The binder covers a surface of a MarR family winged helix-turn-helix transcriptional regulator from Clostridium, made up of helices and loops that mix charged side chains with aromatic and aliphatic ones. The starting design is a helical minibinder of 94 residues.

Target: MRSSKEFNEHILLGRLESKIYYEWCQKKGISYSLLQILDLLYEYPDGVEAKFISETMFIYKQTLTGLLKQLHNNGYIKTEKDIIDKRRKLISLTDKGTIYVESILNDLYKKEDLVFNCLNDEEKITFNKLYKKIVTNLQKELGEESE

Starting design: QFSLEEIKILKFLARKHRHLYQLARYLIISARKSKKKTERAVDFIIFELLMFKASKEELRDMIFAVKELIKTSKYKEVLKELEKELEEMLKEKE

Folding the sequences together gives this model.
């Protein structure tokens, strides 16, 4: 049993947040993993490697391969050789893929902006500062001994 | 189209640090587009290096790359913020 009531509440809020995003994805007919991939590809319009996606999103490799195949078959992504290192292949959104991704992400981003604006500017800064402090210490305590 | 200096930096990172190569490429491309895109790239890179648990060597090499990019960047102050955050990450590992 966790000794801190406040930390236990923090964990329960994290579970609620995850469930809210999961349910939103279900309404859109996508998985949370697919949402994460689309968000990353949209941020990197000039392309990324598949390995970068798997490492960044912490998505099981078999799941990532299946989702990328689905996106490719639907004409949403393309693969091109990297001009700097021709041994590498960069994955990016097609024009069709960009339209699809924007139909999902523009709605999400608008709603997320509304949510975050429940905090004033000082609260936004403080919230992120405190959350970074927790995440950094989680990485230290949970990651340090396993490395 | 990358400058000669940018190509040298990108090839250096591609040879040693595949993940950093992608981040540096994103930074350079963003810096050619706008200040806002550069700021977003900086925030993303900071987050990614934290999540990736970048090693001391990776942080040192990324700091080197950022310092070189600052010399020719239109958005020096934004890149200096990235350098500062990377130096703080390195300091916490020592």
């Amino acid at each position: 049993m966790r000794s801190s009531k406040e930390f236990n509440e923090h964990i329960l809020l994290g579970r609620l947040e995850s469930k809210i995003y999961y349910e939103w994805c279900q309404k859109k007919g996508i998985s949370y993993s697919l949402l994460q991939i689309l968000d990353l590809l949209y941020e990197y319009p000039d392309g990324v490697e598949a390995k970068f996606i798997s490492e960044t999103m912490f998505i099981y490799k078999q799941t990532l391969t299946g989702l990328l195949k689905q996106l490719h078959n639907n004409g949403y992504i393309k693969t091109e050789k990297d001009i700097i290192d021709k041994r590498r292949k960069l994955i990016s959104l097609t024009d069709k893929g960009t339209i699809y991704v924007e139909s999902i992400l523009n709605d999400l981003y608008k709603k997320e902006d509304l949510v975050f604006n429940c905090l004033n500017d000082e609260e936004k800064i403080t919230f992120n500062k405190l959350y970074k402090k927790i995440v950094t210490n989680l990485q230290k305590e949970l990651g340090e001994e396993s490395e | 189209q990358f400058s000669l200096e940018e190509i040298k930096i990108l090839k250096f990172l591609a040879r040693k640090h595949r993940h950093l190569y992608q981040l540096a490429r994103y930074l350079i491309i963003s810096a050619r587009k706008s200040k806002k895109k550069t700021e977003r790239a900086v925030d993303f890179i900071i987050f990614e290096l934290l999540m990736f648990k970048a090693s001391k060597e990776e942080l040192r090499d990324m700091i080197f790359a950022v310092k070189e990019l600052i010399k020719t960047s239109k958005y020096k102050e934004v890149l200096k913020e990235l350098e500062k955050e990377l130096e703080e990450m390195l300091k916490e590992k020592e």

Every structure and every effect on binding described here is a prediction model's estimate, and none has been measured. Each variant is a set of binder mutations made on, and compared with, the best design so far, called the incumbent.

## Variant 1

L23M, R40N, F44Y and K53D together score far below the starting design. In that design, binder L23 lies against target F52, R40 forms a salt bridge with target E43, F44 rests on target Y44, and K53 meets target Q139. The variant cannot be placed reliably on the target. Losing positive charge against a largely acidic surface may contribute, but the four effects cannot be separated.

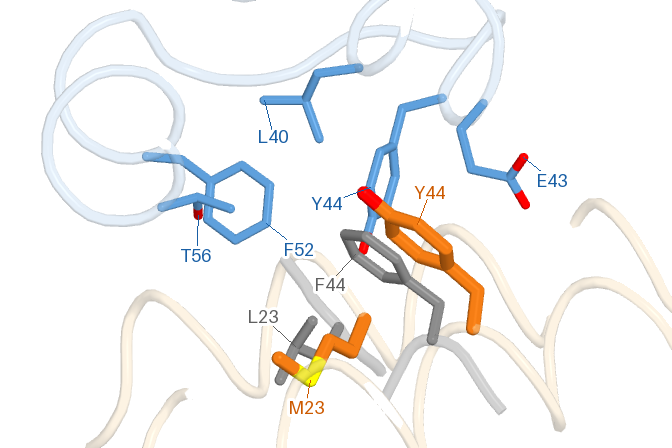
F44Y and L23M near target E43, Y44 and F52, with old side chains in gray, new ones in orange and target residues in blue. Throughout, dashed lines are the polar contacts of just the one model drawn; the description keeps to bonds found in a majority of the models.

## Variant 2

With F2M, Y26E, R40K and M51Y, the binder is less likely to bind, by the model. The pose becomes uncertain, so only the old contacts are informative. Binder Y26, in helix 2, hydrogen-bonds to target E43 and leans on target Y44. Glutamate would remove that ring and set one acid beside another. The contacts of binder F2 with target I84 and binder R40 with target E43 may also suffer.

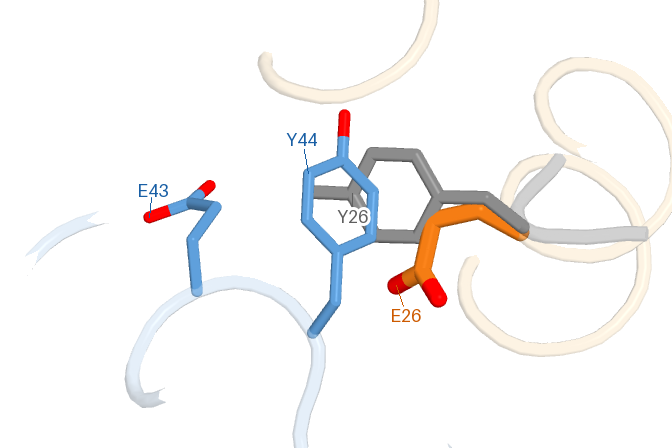
Y26E beside target E43 and Y44.

## Variant 3

The predicted effect of L50P and M51L is neutral. Both original helix 3 residues only graze target Q139. Leucine at 51 does likewise, while the proline makes a backbone hydrogen bond to it. These side chains seem to matter little, and the starting design remains the incumbent.

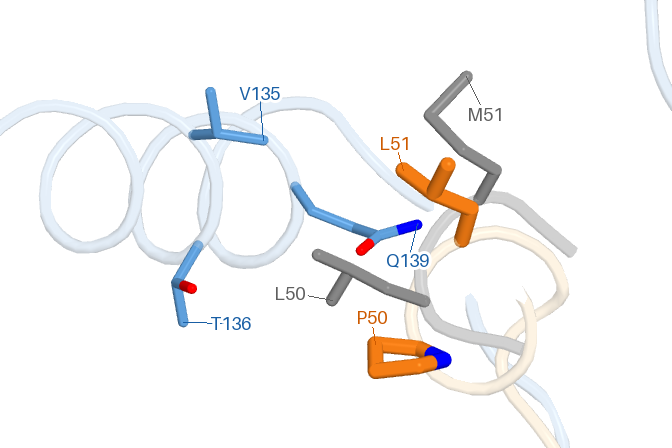
L50P and M51L near target T136 and Q139.

## Variant 4

The variant carrying Y21I and E85W scores below the incumbent. Binder Y21 hydrogen-bonds to target D82 and packs against target D82 and I84, whereas isoleucine, shorter and without a hydroxyl, rests on target R88 instead. Binder position 85 has no persistent contact in either form, so the tyrosine is the likelier source of the loss.

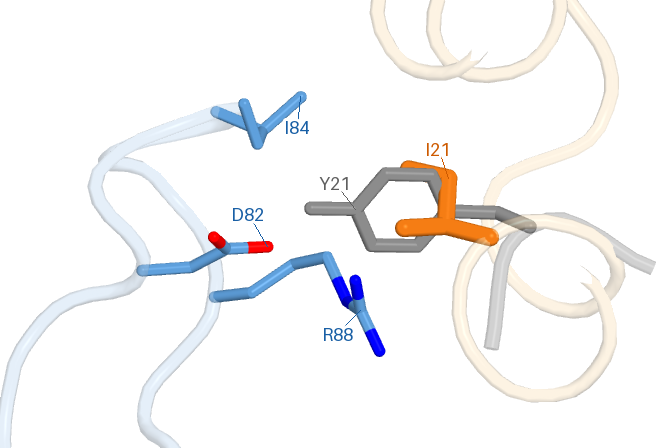
Y21I among target D82, I84 and R88.

## Variant 5

A14S with F44E has a positive predicted effect, and both mutations are carried forward. Binder A14, in helix 1, hydrogen-bonds to target R88 through the backbone alone. Serine keeps that bond and adds hydrogen bonds to target D85 and R88, as suits a small hydroxyl beside a charged loop. Binder E44 gives up the packing on target Y44 and sits near the like charge of target E43. The serine is therefore the more plausible benefit, although it is not tested alone.

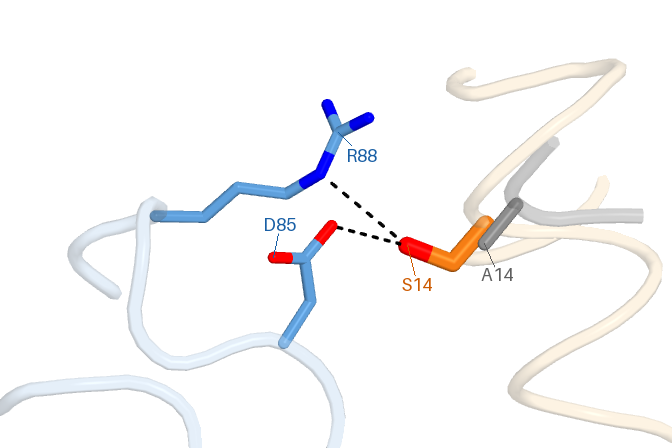
A14S next to target D85 and R88.

## Variant 6

R18T, H19Y, Q22E and L50I make the design much less likely to bind, by the model. Binder position 18 loses a salt bridge to target E49, though threonine hydrogen-bonds to target R88. Binder Y19 keeps the histidine's contact with target F52 but not its hydrogen bond to target E55. Binder E22 leaves target V48 and bonds to the backbone of target E49, close to its negative charge. Binder I50 retains a backbone bond to target Q139. No single change clearly explains so large a drop.

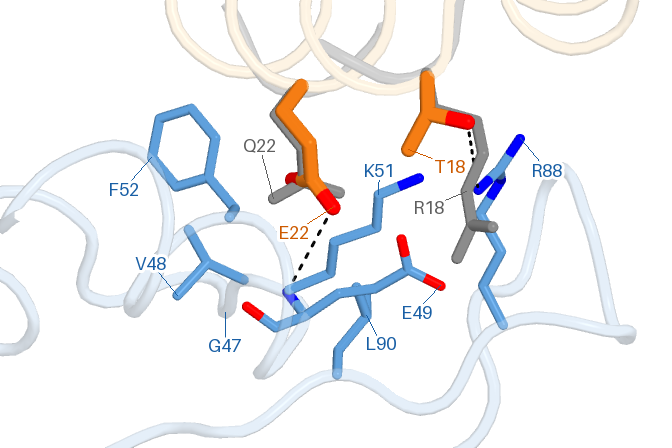
Q22E and R18T near target V48, E49, F52 and R88.

## Variant 7

A variant with I7G, L10I, R18L and E48Q scores level with the incumbent and is not kept. Binder position 7 loses its contact with target I84, while position 10 retains one. Binder Q48 gains a hydrogen bond to target T56 and touches target F52. Binder L18 forfeits the salt bridge to target E49 but still packs on target K51 and R88, now without a positive charge beside theirs. Gains and losses may cancel.

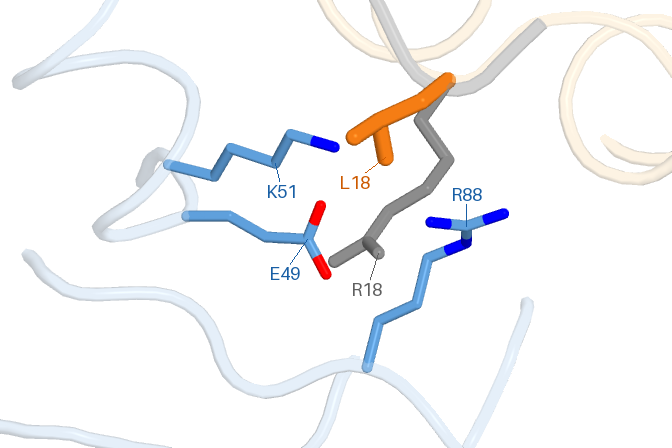
R18L beside target E49, K51 and R88.

## Variant 8

Q22H and L50K leave the design about as likely to bind, by the model, and the incumbent stands. Binder H22 keeps the glutamine's packing on target V48 and F52 and adds a hydrogen bond to target E49. Binder K50 loses the backbone bond to target Q139 and approaches the like charge of target K132, which may offset any benefit.

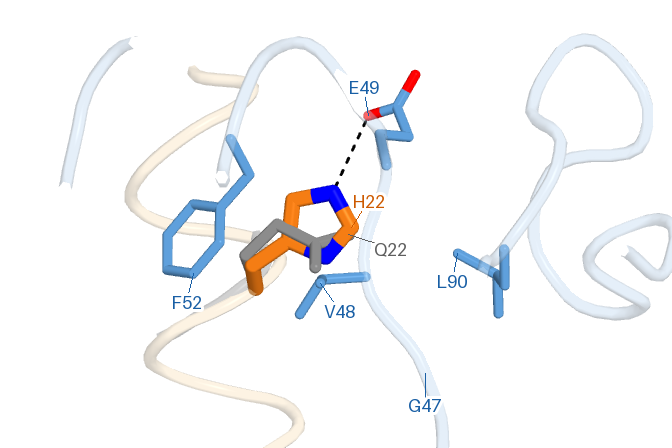
Q22H against target V48, E49 and F52.

## Variant 9

For K11G with K53S, the predicted effect is negative. Binder K11 only brushes target I84, and glycine makes no lasting contact. In the loop after helix 3, serine trades the lysine's bond to the backbone of target G143 for a hydrogen bond and packing with target Q139. These modest changes do not clearly explain the result, though glycine might also destabilize helix 1.

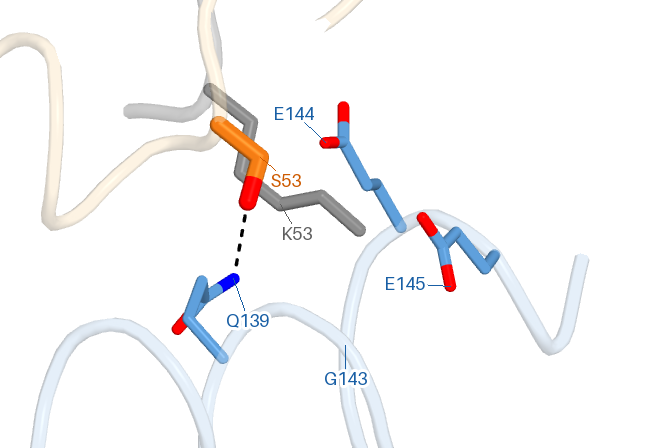
K53S near target Q139 and G143.

## Variant 10

S14G and R25N score far below the incumbent. No dependable pose is predicted. Glycine removes the hydroxyl with which binder S14 can bond to target D85 and R88, and asparagine cannot reproduce the salt bridge from binder R25 to target D82. Both mutations strip polar contacts from the same target loop, which plausibly loosens the whole interface.

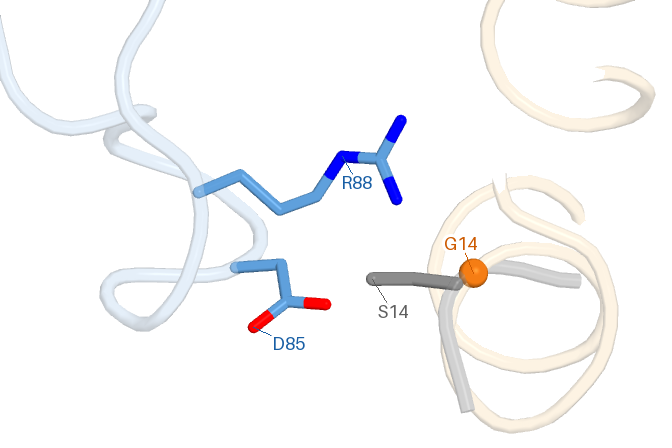
S14G beside target D85 and R88.

## Variant 11

With L13F, R15K, R18A and L50I, the design is more likely to bind, by the model, and becomes the incumbent. Binder positions 13 and 15 have no steady contacts before or after, and position 50 keeps its backbone bond to target Q139. Binder A18 gives up the salt bridge to target E49, ends the repulsion from target K51 and R88, and makes a backbone bond to the latter. Binder Y21 now also packs on target R88, and binder Q22 bonds to target E49.

Alanine may leave room for these neighbours to settle. Removing the charge does not guarantee a gain, since threonine and leucine at 18 bring none in their own combinations.

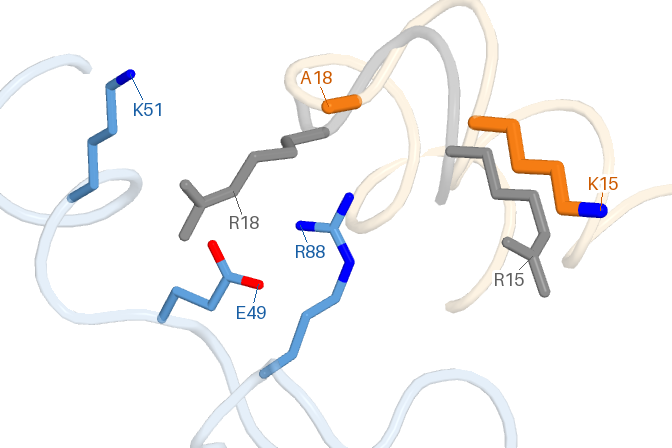
R18A and R15K, with target E49, K51 and R88.

## Variant 12

The combination of Q22D, Y26H, E48N and K53R scores above the incumbent and replaces it. Binder D22 packs on target V48, E49 and F52 and bonds to the E49 backbone despite their like charges. Unlike the longer glutamate of variant 6, it keeps the contact with target V48, suggesting that fit matters more than charge here.

Binder H26 stays on target Y44 but loses the bond to target E43, while binder E44 gains packing and a hydrogen bond with target Y44. Binder N48 and R53 preserve contacts with target T56 and Q139, respectively. The gain cannot be assigned to one mutation.

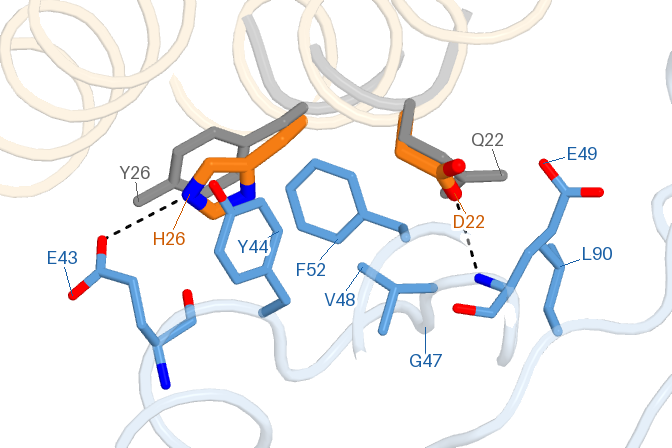
Q22D and Y26H near target E43, Y44, V48, E49 and F52.

## Variant 13

K11E, R25Q, I29A and R53M have a strongly negative predicted effect. The model finds no convincing pose. In the incumbent, binder R25 hydrogen-bonds to the backbone of target D46 and G47 and packs on target D46 and L90, with binder I29 also against target D46. Shortening both probably weakens the hold on this loop, although the changes at binder R53, on target Q139, and the peripheral K11 may contribute.

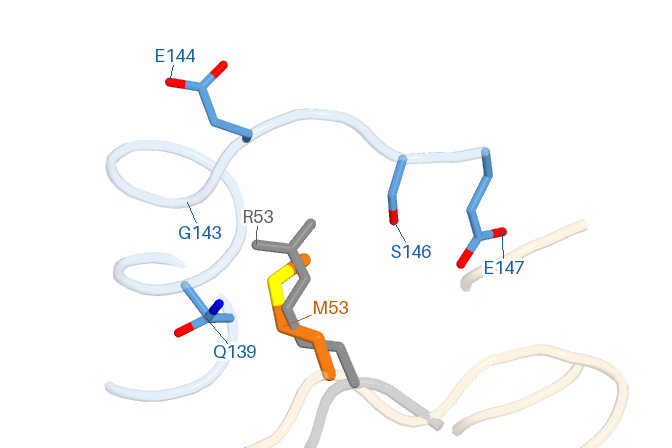
R53M near target Q139, G143 and S146.

## Variant 14

Introducing Y21M, R25W, K33V and R53M makes binding far less likely, by the model. The binder's placement is again uncertain. Methionine lacks the hydroxyl that binder Y21 offers target D82, tryptophan lacks arginine's flexible hydrogen-bond donors, and valine cannot keep the salt bridge from binder K33 to target D46. Losing these polar contacts along helix 2 is a plausible cause.

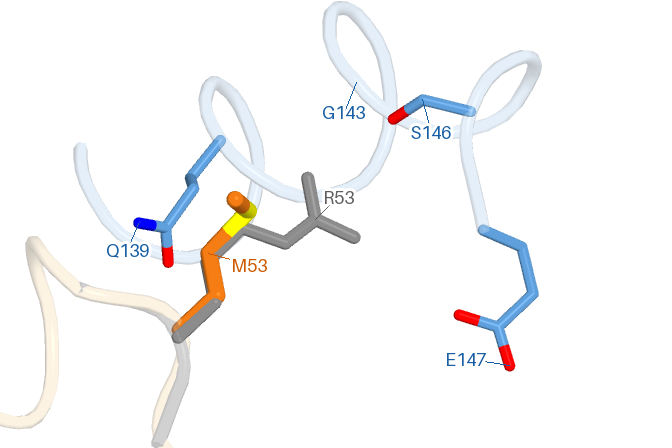
R53M near target Q139 and G143, with the variant laid onto the earlier design's pose.

## Variant 15

The set Y21R, R25Y, I29H and R53T scores well below the incumbent, by a large margin. Its pose is too uncertain to read. Helix 2 still carries a tyrosine and an arginine, but in exchanged places, suggesting that the target's D82 and D46 loops each need a particular side chain. The changes facing target D46 at binder 29 and target Q139 at binder 53 could also be responsible.

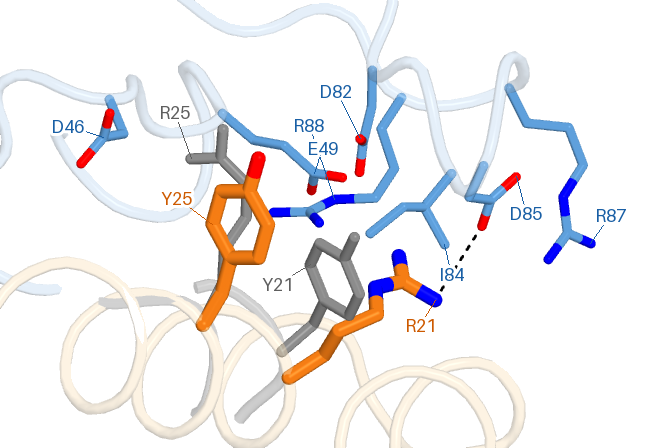
Y21R and R25Y near target D46, D82, I84 and R88.

## Variant 16

The predicted effect of I7V, L10E, D22N and H26E is large and negative. No trustworthy complex emerges. Binder I7 and L10 cover target I84, so shrinking one and charging the other probably spoils a hydrophobic patch. Glutamate at 26 again removes a ring from target Y44, as in variant 2. The role of the milder D22N, facing target E49, is unresolved.

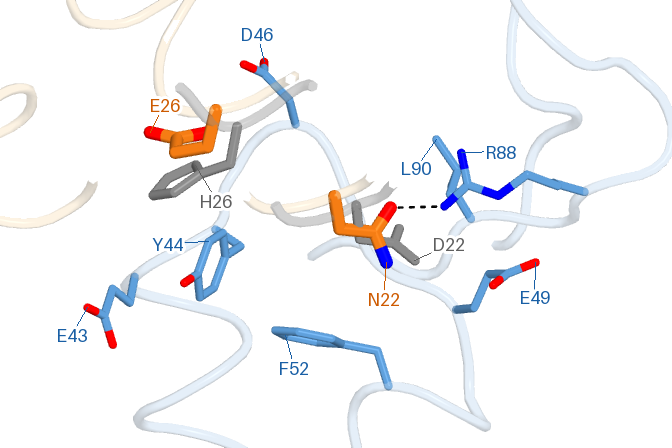
D22N and H26E near target E43, Y44, E49 and F52.

## Variant 17

Y21L, L23A, E44S and E85D score below the incumbent. Binder L21 packs on target I84 and R88 but cannot bond to target D82, and binder A23 scarcely reaches target F52. Binder S44 bonds to target E43 in place of target Y44, while binder D85 loses the glutamate's salt bridge to target K132. Helix 1 also sheds contacts with target I84, D85 and R88, so several losses probably add up.

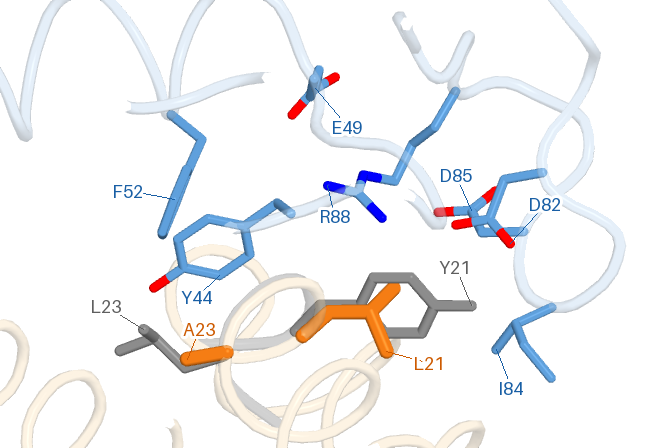
Y21L and L23A near target F52, D82, I84 and R88.

## Variant 18

With L10F, Y21F, L23F and F47M, the design is much less likely to bind, by the model. Binder F10 and F23 keep the contacts with target I84 and F52, respectively, and binder M47 packs on target K132. Binder F21 retains only target R88, losing target D82 and I84, and helix 1 loses the same contacts as in variant 17. The missing hydroxyl is a likely factor, though the bulkier rings at 10 and 23 may also displace the binder.

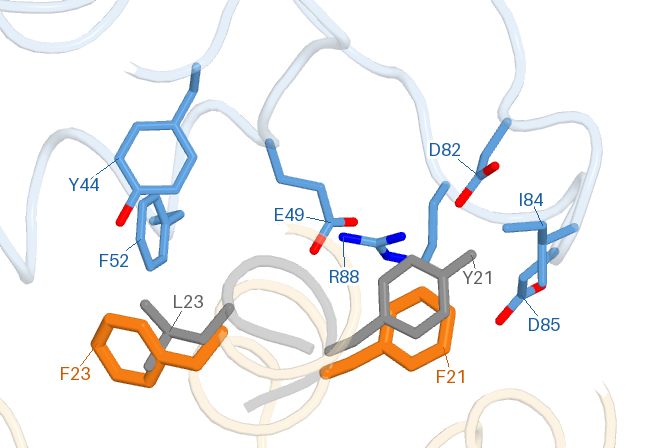
Y21F and L23F near target F52, D82, I84 and R88.

## The best design

Variant 12 is the best overall, scoring far above the start with a confidently predicted interface. It carries L13F, A14S, R15K, R18A, Q22D, Y26H, F44E, E48N, L50I and K53R.

Final design: QFSLEEIKILKFFSKKHAHLYDLARHLIISARKSKKKTERAVDEIIFNLIMFRASKEELRDMIFAVKELIKTSKYKEVLKELEKELEEMLKEKE

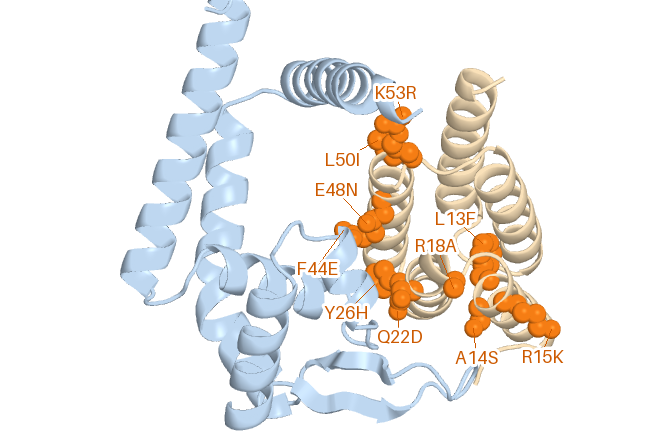
The final complex, with the target in pale blue, the binder in pale orange and side chains that differ from the start as orange spheres.

## What the target wants

The predictions favor a binder whose helix 2 holds two target loops, with tyrosine at 21 bonding to target D82 and arginine at 25 reaching the backbone of target D46 and G47. Every variant replacing either residue scores lower, though always with other mutations present. Binder I29 and K33 add packing and a salt bridge at target D46.

Around this core, the favored design has hydrophobic residues at 2, 7 and 10 over target I84, serine at 14 for target D85 and R88, and alanine at 18. Aspartate at 22 and leucine at 23 meet target F52, and a ring at 26 meets target Y44. Arginine at 40 pairs with target E43, asparagine at 48 bonds to target T56, and a long basic residue at 53 lies on target Q139. Position 50 tolerates varied side chains.

The predictions argue against losing the hydroxyl at 21, replacing the arginine at 25, placing glutamate at 26 or on the patch covering target I84, and putting glycine at 14.